Client: The target is an N-acetyltransferase domain-containing protein from Chloroflexota, and the binder is a 69-residue minibinder. Here are both sequences.

Target: MSIPEDKITIRKAGLADVEDISALTDAAYAKYIPLIGRKPQPMTADYSLMVIEDTIWLLSVEDQLAGVLVLTYEPETLLIYSVAIRPEYQKQGFGRKLLAWAEAEALLAGYRSIRLYTNERFTYNIDLYRSLGYQETSREVLLNSILVHMSKKLE

Starting binder: MRVTLKQYRAMSDEERVEYMLEFIEKGGNISAYFRAEAADEGDEDDDEESLLRELAPFYKAVREEMARQ

Client: Where does the binder sit, and what holds it there?

Consultant: Mostly helix 4 of the binder, lying on a target patch that runs from Asp46 to Asp54 and takes in Leu15 and Tyr73. Binder Leu52 packs on target Leu15, Ser48 and Leu49, while Arg53 and Ala56 pack on target Ile52 and Glu49 packs on target Leu15. The side chain of Tyr59 hydrogen-bonds to the backbone of target Asp46 and packs on Asp46, Leu49 and Met50. Lys60 packs on target Glu53 and hydrogen-bonds to the backbone of Tyr73. Arg63 packs on target Met50 and forms a salt bridge with Asp54. From helix 3, Ser31 hydrogen-bonds to target Asp46 and packs on Leu49. All of this, structures and outcomes alike, is computed; no experiment stands behind it.

Client: Would you expect Ser31 to Glu, Leu52 to Met and Tyr59 to Glu together to help this binder engage the target?

Consultant: No, they should hinder engagement badly, and the parent stays. The model no longer places the binder with confidence, so the contacts of all three residues are in doubt. Ser31 and Tyr59 both meet target Asp46 in the parent, and two new acids there probably repel it. The share owed to Met52 can't be separated.

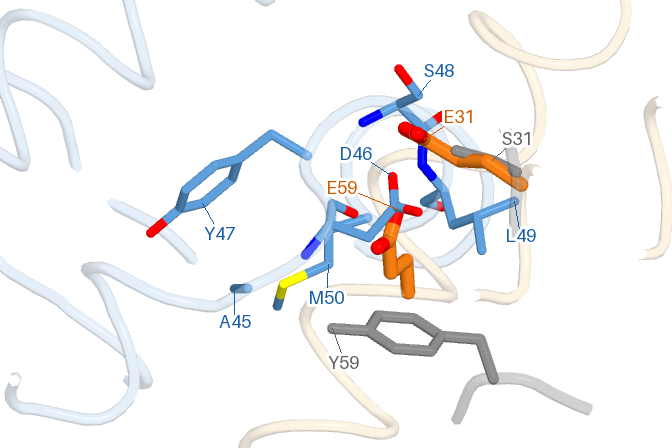
Ser31 to Glu and Tyr59 to Glu near target Asp46, Leu49 and Met50, with the old side chains gray, the new ones orange and the target's residues blue. Here and below, any dashes link polar atoms that lie close in one sampled model; some don't hold up in repeat predictions, and the text doesn't count them.

Client: If we introduced Leu52 to Ile, Arg53 to Phe and Tyr59 to Phe, should we expect the binder to improve?

Consultant: No, expect a steep decline; the parent is unchanged. Again the prediction settles on no reliable pose. Phe59 keeps the aromatic ring but lacks the hydroxyl that lets Tyr59 hydrogen-bond to the backbone of target Asp46, which may be part of the loss. Arg53, which packs on target Ile52, also gives up its charge, so the blame is shared.

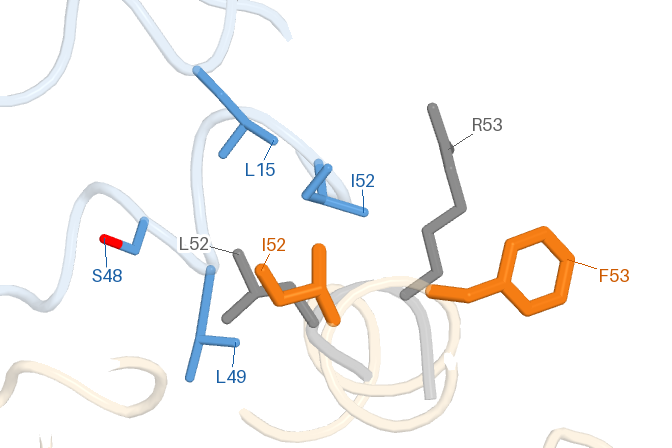
Leu52 to Ile and Arg53 to Phe, laid onto the parent's pose beside target Leu15, Ser48, Leu49 and Ile52.

Client: Judge the Pro57 to Tyr, Tyr59 to Lys, Arg63 to Asn and Ala67 to His mutant: does predicted binding to the target drop?

Consultant: Yes, it drops heavily, and the parent stands. Pro57 and Ala67 only graze target Glu53 and Glu140, so the weightier changes are probably the other two. Asn63 is uncharged and can't form Arg63's salt bridge with target Asp54, and Lys59 has no aromatic ring. With no trustworthy pose, that remains an inference.

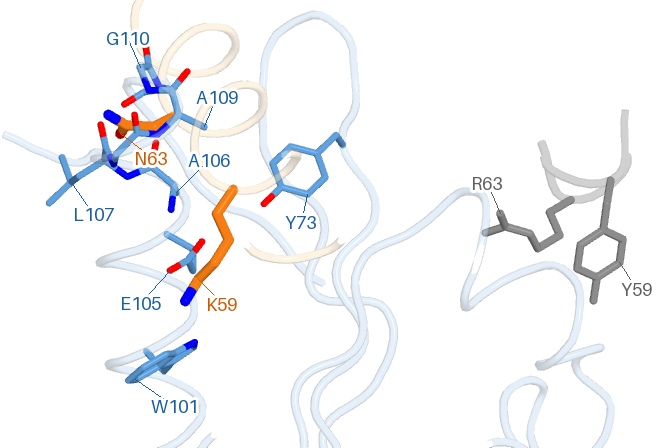
Tyr59 to Lys and Arg63 to Asn, laid onto the parent's pose, with target Tyr73, Trp101 and Tyr111 among the residues drawn.

Client: Would you expect Ile30 to Ser, Arg35 to Ser, Leu52 to Ile and Ala67 to Ser to help the binder engage?

Consultant: No, they should hinder it strongly, so nothing carries forward. In the parent, Ile30 lightly touches target Asp46 and Leu49, Arg35 touches Ser48, and Ala67 touches Glu140. Leu52 is the only one of the four with firm packing. Three changes to small, polar serine probably cost nonpolar surface, but the model gives no dependable pose to check.

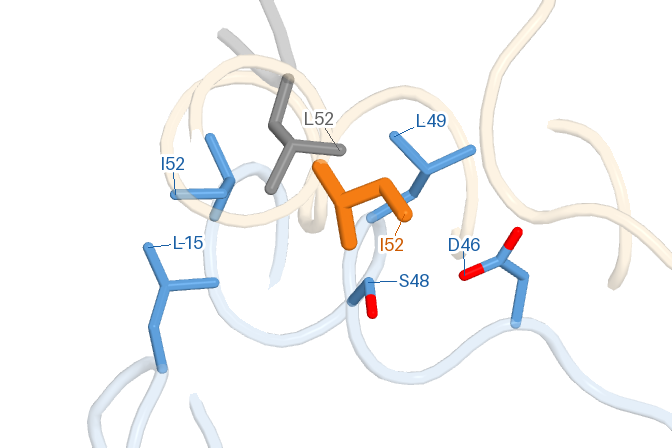
Leu52 to Ile, laid onto the parent's pose near target Leu15, Asp46, Ser48, Leu49 and Ile52.

Client: If we introduced Leu5 to Phe, Glu14 to Asp, Val17 to Phe and Asn29 to Ile, should we expect improvement?

Consultant: No, expect no meaningful change, and the parent is kept. Positions 5, 14 and 17, on helices 1 and 2, have no steady target contact before or after. Residue 29, in a loop, grazes target Asp46 either way. Ala56 gains packing on target Leu49, without a visible benefit to the predicted ranking.

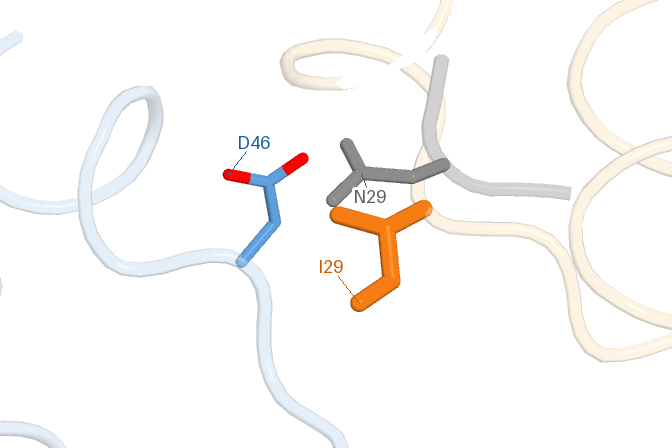
Asn29 to Ile beside target Asp46.

Client: Judge Asn29 to Thr, Tyr59 to Ile and Lys60 to Arg: does predicted binding drop?

Consultant: Yes, by a large margin; the parent remains. Ile59 is nonpolar and can't replace Tyr59's side-chain hydrogen bond to target Asp46. Arg60 keeps the positive charge, yet the model shows no secure pose in which it takes over Lys60's contacts with target Glu53 and Tyr73. Which change does the damage is unresolved.

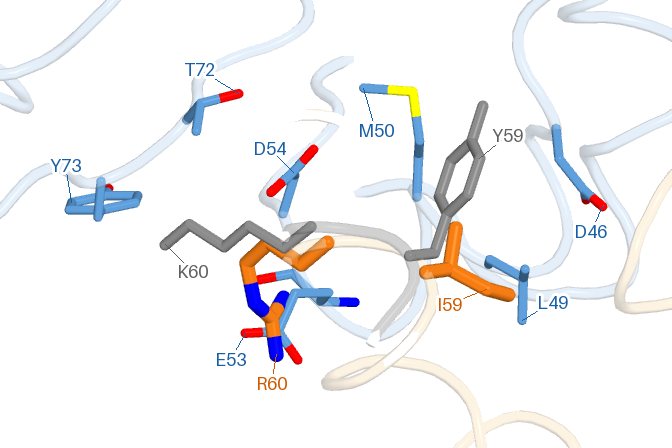
Tyr59 to Ile and Lys60 to Arg, laid onto the parent's pose near target Asp46, Leu49, Met50, Glu53 and Tyr73.

Client: Would Leu52 to Tyr, Arg53 to Phe, Ala56 to Met and Arg63 to Gln be expected to help engagement?

Consultant: No, they should hinder it severely, and the parent holds. Three of the four put a bulkier or aromatic side chain on the face of helix 4 that packs against target Leu49 and Ile52, where crowding is a plausible problem. Gln63 also lacks the charge for the salt bridge with target Asp54. The predicted pose is too uncertain to divide the blame.

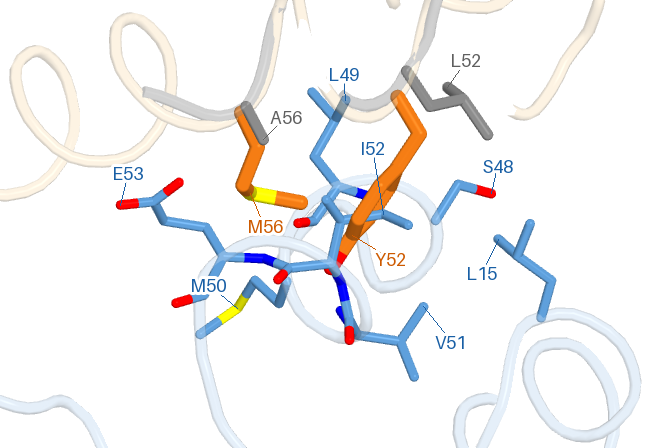
Leu52 to Tyr and Ala56 to Met, laid onto the parent's pose near target Leu15, Leu49, Met50 and Ile52.

Client: If we introduced Glu49 to Ile, Leu55 to Lys, Lys60 to Arg and Arg63 to Gln, should the binder improve?

Consultant: No, expect a sharp decline, with the parent unchanged. Glu49 packs on target Leu15 and Leu55 lightly touches Leu49; Lys60 and Arg63 supply the polar contacts further along. Gln63 again removes the charge that pairs with target Asp54, a likely contributor. No convincing pose emerges, so the four can't be told apart.

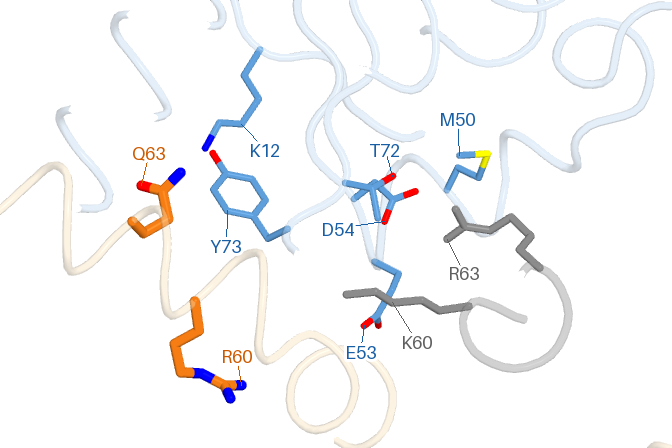
Lys60 to Arg and Arg63 to Gln, laid onto the parent's pose near target Met50, Glu53, Asp54 and Tyr73.

Client: Judge Ile30 to Phe, Ser31 to Thr, Leu52 to Glu and Arg63 to His: does predicted binding drop?

Consultant: Yes, it drops far, and the parent stays in place. The clearest mismatch is probably Glu52, a charged side chain where Leu52 packs on target Leu15 and Leu49. Thr31 keeps a hydroxyl and His63 may carry some charge, but neither rescues the mutant, whose pose the model can't pin down.

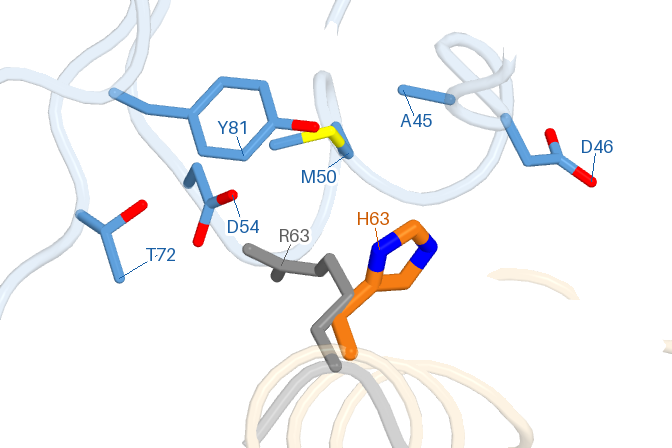
Arg63 to His, laid onto the parent's pose near target Asp46, Met50, Asp54 and Tyr81.

Client: Would you expect Val17 to Ile, Glu64 to Arg and Arg68 to Phe to help the binder engage?

Consultant: Yes, they should help, and all three carry forward into a new parent. None of these residues has a steady target contact, before or after. The gains appear elsewhere: Leu52 now packs on target Ile52, Ala56 on Leu49 and Pro57 on Glu53. The contacts don't show how the changes produce this, or which one matters.

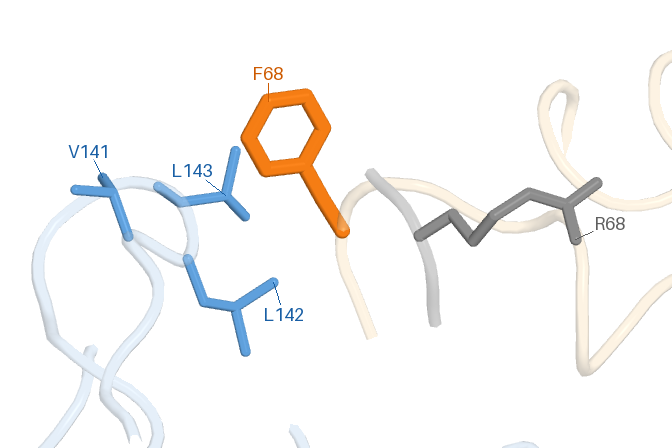
Arg68 to Phe near target Val141, Leu142 and Leu143, with the old binder laid onto the new pose.

Client: If we introduced Ile30 to Thr, Leu52 to Ile and Phe68 to Leu on that parent, should we expect improvement?

Consultant: No, expect a large decline; the parent is retained. Here the pose survives, so the losses are visible. Ile52 still packs on target Leu15, Ser48 and Leu49 but loses target Ile52. Thr30 loses its light touches on target Asp46 and Leu49, and Ser31's backbone hydrogen bond to Asp46 disappears. Swapping Leu for its branched isomer probably fits less well, though the other changes may contribute.

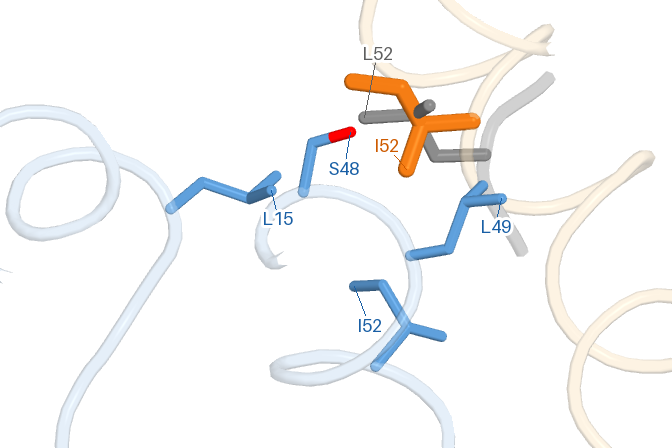
Leu52 to Ile beside target Leu15, Ser48, Leu49 and Ile52.

Client: Judge Glu49 to Lys, Arg53 to Gln and Ala56 to Ile: does predicted binding drop?

Consultant: Yes, a long way, and the parent stands. Lys49 no longer packs on target Leu15, and Gln53, shorter than Arg, only grazes target Ile52. Ile56 keeps its partners, target Leu49, Ile52 and Glu53. Lys60 gains a salt bridge with target Glu53 but loses its hydrogen bond to Tyr73, while Pro57 loses Glu53 and Tyr59 loses Met50. The added salt bridge evidently doesn't compensate.

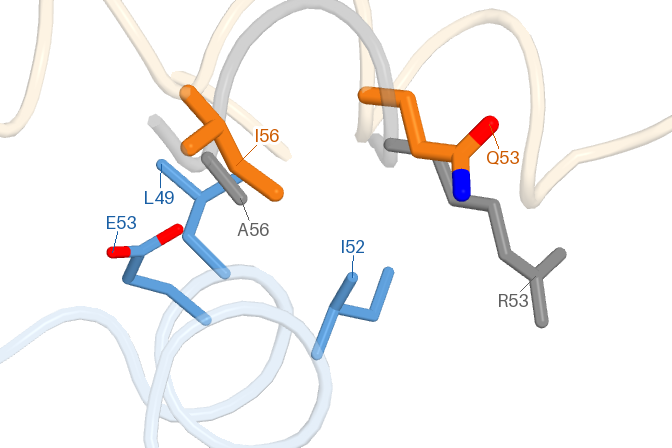
Arg53 to Gln and Ala56 to Ile beside target Leu49, Ile52 and Glu53.

Client: Would Glu37 to Gln, Asp40 to Glu, Leu55 to Ile and Val62 to Ala be expected to help engagement?

Consultant: Yes, they should help, and all four join the parent. Only residue 55 touches the target firmly, and Ile55 packs on Leu49 just as Leu55 did. Ile30 gains packing on target Leu49 and a backbone hydrogen bond to Asp46, while Leu52 loses Ser48. The contacts don't reveal which change drives the gain.

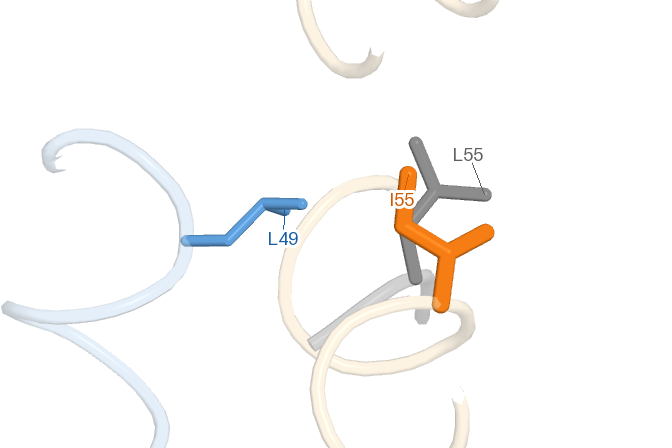
Leu55 to Ile beside target Leu49.

Client: If we introduced Tyr59 to Leu, Arg63 to Leu, Ala67 to Ser and Phe68 to Met, should the binder improve?

Consultant: No, expect a major decline, with no change of parent. Leu is nonpolar, so it can replace neither Tyr59's hydrogen bond to target Asp46 nor Arg63's salt bridge with Asp54. That is the likeliest reason, although positions 67 and 68 change too and the modelled pose is unreliable.

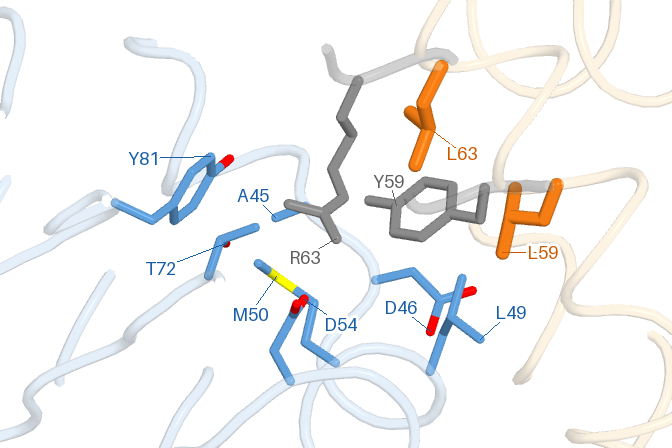
Tyr59 to Leu and Arg63 to Leu near target Asp46, Leu49, Met50 and Asp54.

Client: Judge Glu22 to Asp, the binder's own Asp46 to Gly, Glu65 to Arg and Ala67 to Met: does predicted binding drop?

Consultant: No, it climbs, and all four changes carry forward. Positions 22, 46 and 65 show no steady target contact. Ala67 grazes target Glu140 and His149; the longer, nonpolar Met67 lightly reaches Gln41, Glu140, Leu142 and Leu147. That wider reach may help, but the other three changes can't be ruled out.

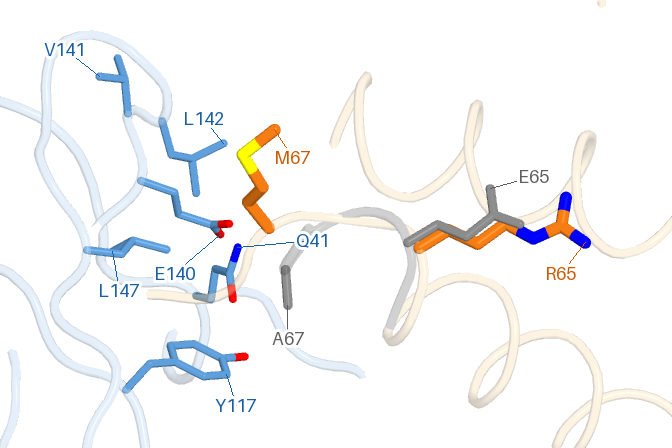
Glu65 to Arg and Ala67 to Met near target Gln41, Glu140, Leu142 and Leu147.

Client: Would you expect Arg35 to Lys, Ile55 to Leu, Ala56 to Leu and Tyr59 to Pro to help?

Consultant: No, they should hinder engagement greatly, and the parent is untouched. Arg35 now hydrogen-bonds to target Ser48, and Ala56 packs on Leu49 and Glu53. Pro59 is the most suspect change: proline tends to disrupt helices and lacks Tyr's ring and hydroxyl. No firm pose is predicted, so the rest stays open.

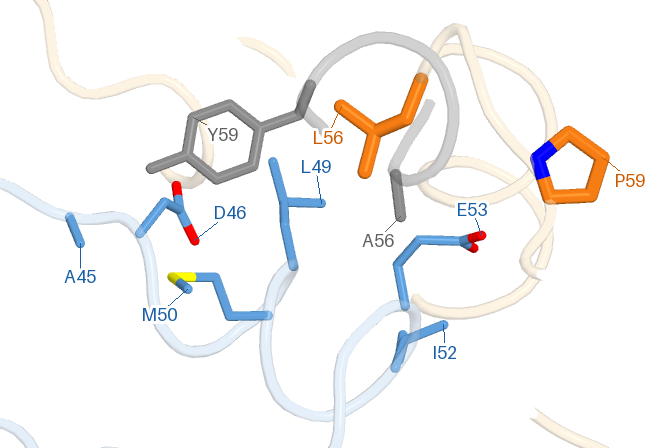
Ala56 to Leu and Tyr59 to Pro, laid onto the parent's pose near target Asp46, Leu49, Met50 and Glu53.

Client: If we introduced Leu52 to Tyr, Ala56 to Lys and Arg63 to Lys, should we expect improvement?

Consultant: No, expect a very large decline; the parent stays. Lys63 keeps the positive charge, but that doesn't save the mutant. Tyr52 and Lys56 are both much larger than what they replace, so crowding against target Leu49 is a reasonable guess, though the model offers no solid pose to confirm it.

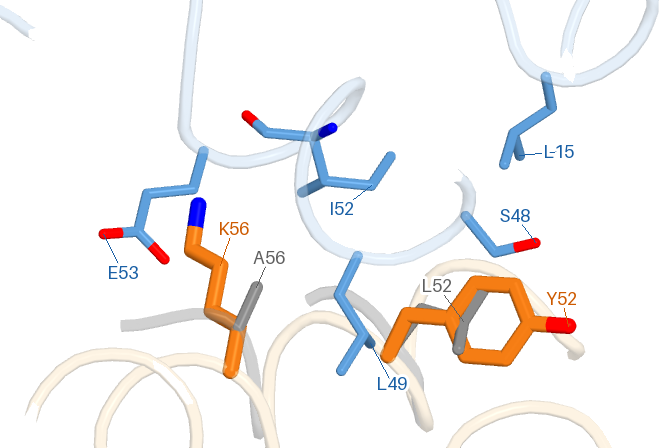
Leu52 to Tyr and Ala56 to Lys near target Leu15, Leu49, Ile52 and Glu53.

Client: Which design is best overall, then?

Consultant: The parent that gained Asp22, Gly46, Arg65 and Met67, on top of the two earlier sets of carried changes. It is predicted to be far better than the starting binder.

Final binder: MRVTLKQYRAMSDEERIEYMLDFIEKGGNISAYFRAQAAEEGDEDGDEESLLREIAPFYKAARRRMMFQ

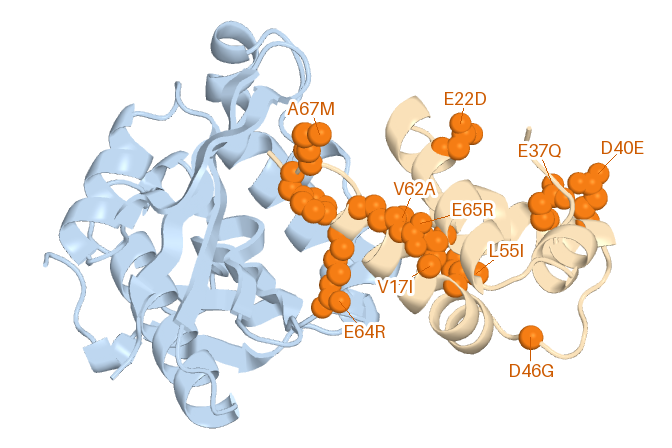
The whole final complex, with the target pale blue, the binder pale orange and the side chains that differ from the start shown as orange spheres.

Client: What does this target want from a binder?

Consultant: The predictions favor leaving the core of helix 4 alone. At 52 they favor Leu, packed on target Leu49 and Ile52; mutants with Met, Ile, Tyr or Glu there all fall. At 59 they favor Tyr, which offers a ring and a hydroxyl together; Phe, Ile, Leu, Lys, Glu and Pro all appear in losing mutants. At 63 they favor Arg, facing target Asp54, over Asn, Gln, His, Leu and even Lys. Lys60 and Arg53 also look worth keeping, as does a small Ala at 56. On helix 3, Ser31 suits target Asp46, and Ile30 suits a nonpolar spot by Leu49. All these losses come from combined changes, so no single position is proven essential.

What to avoid is an acid facing target Asp46, a charge in place of Leu52, or bulk at 56. The predicted gains come instead from sets of changes mostly outside the direct contacts, plus Ile at 55 and perhaps a longer nonpolar side chain at 67.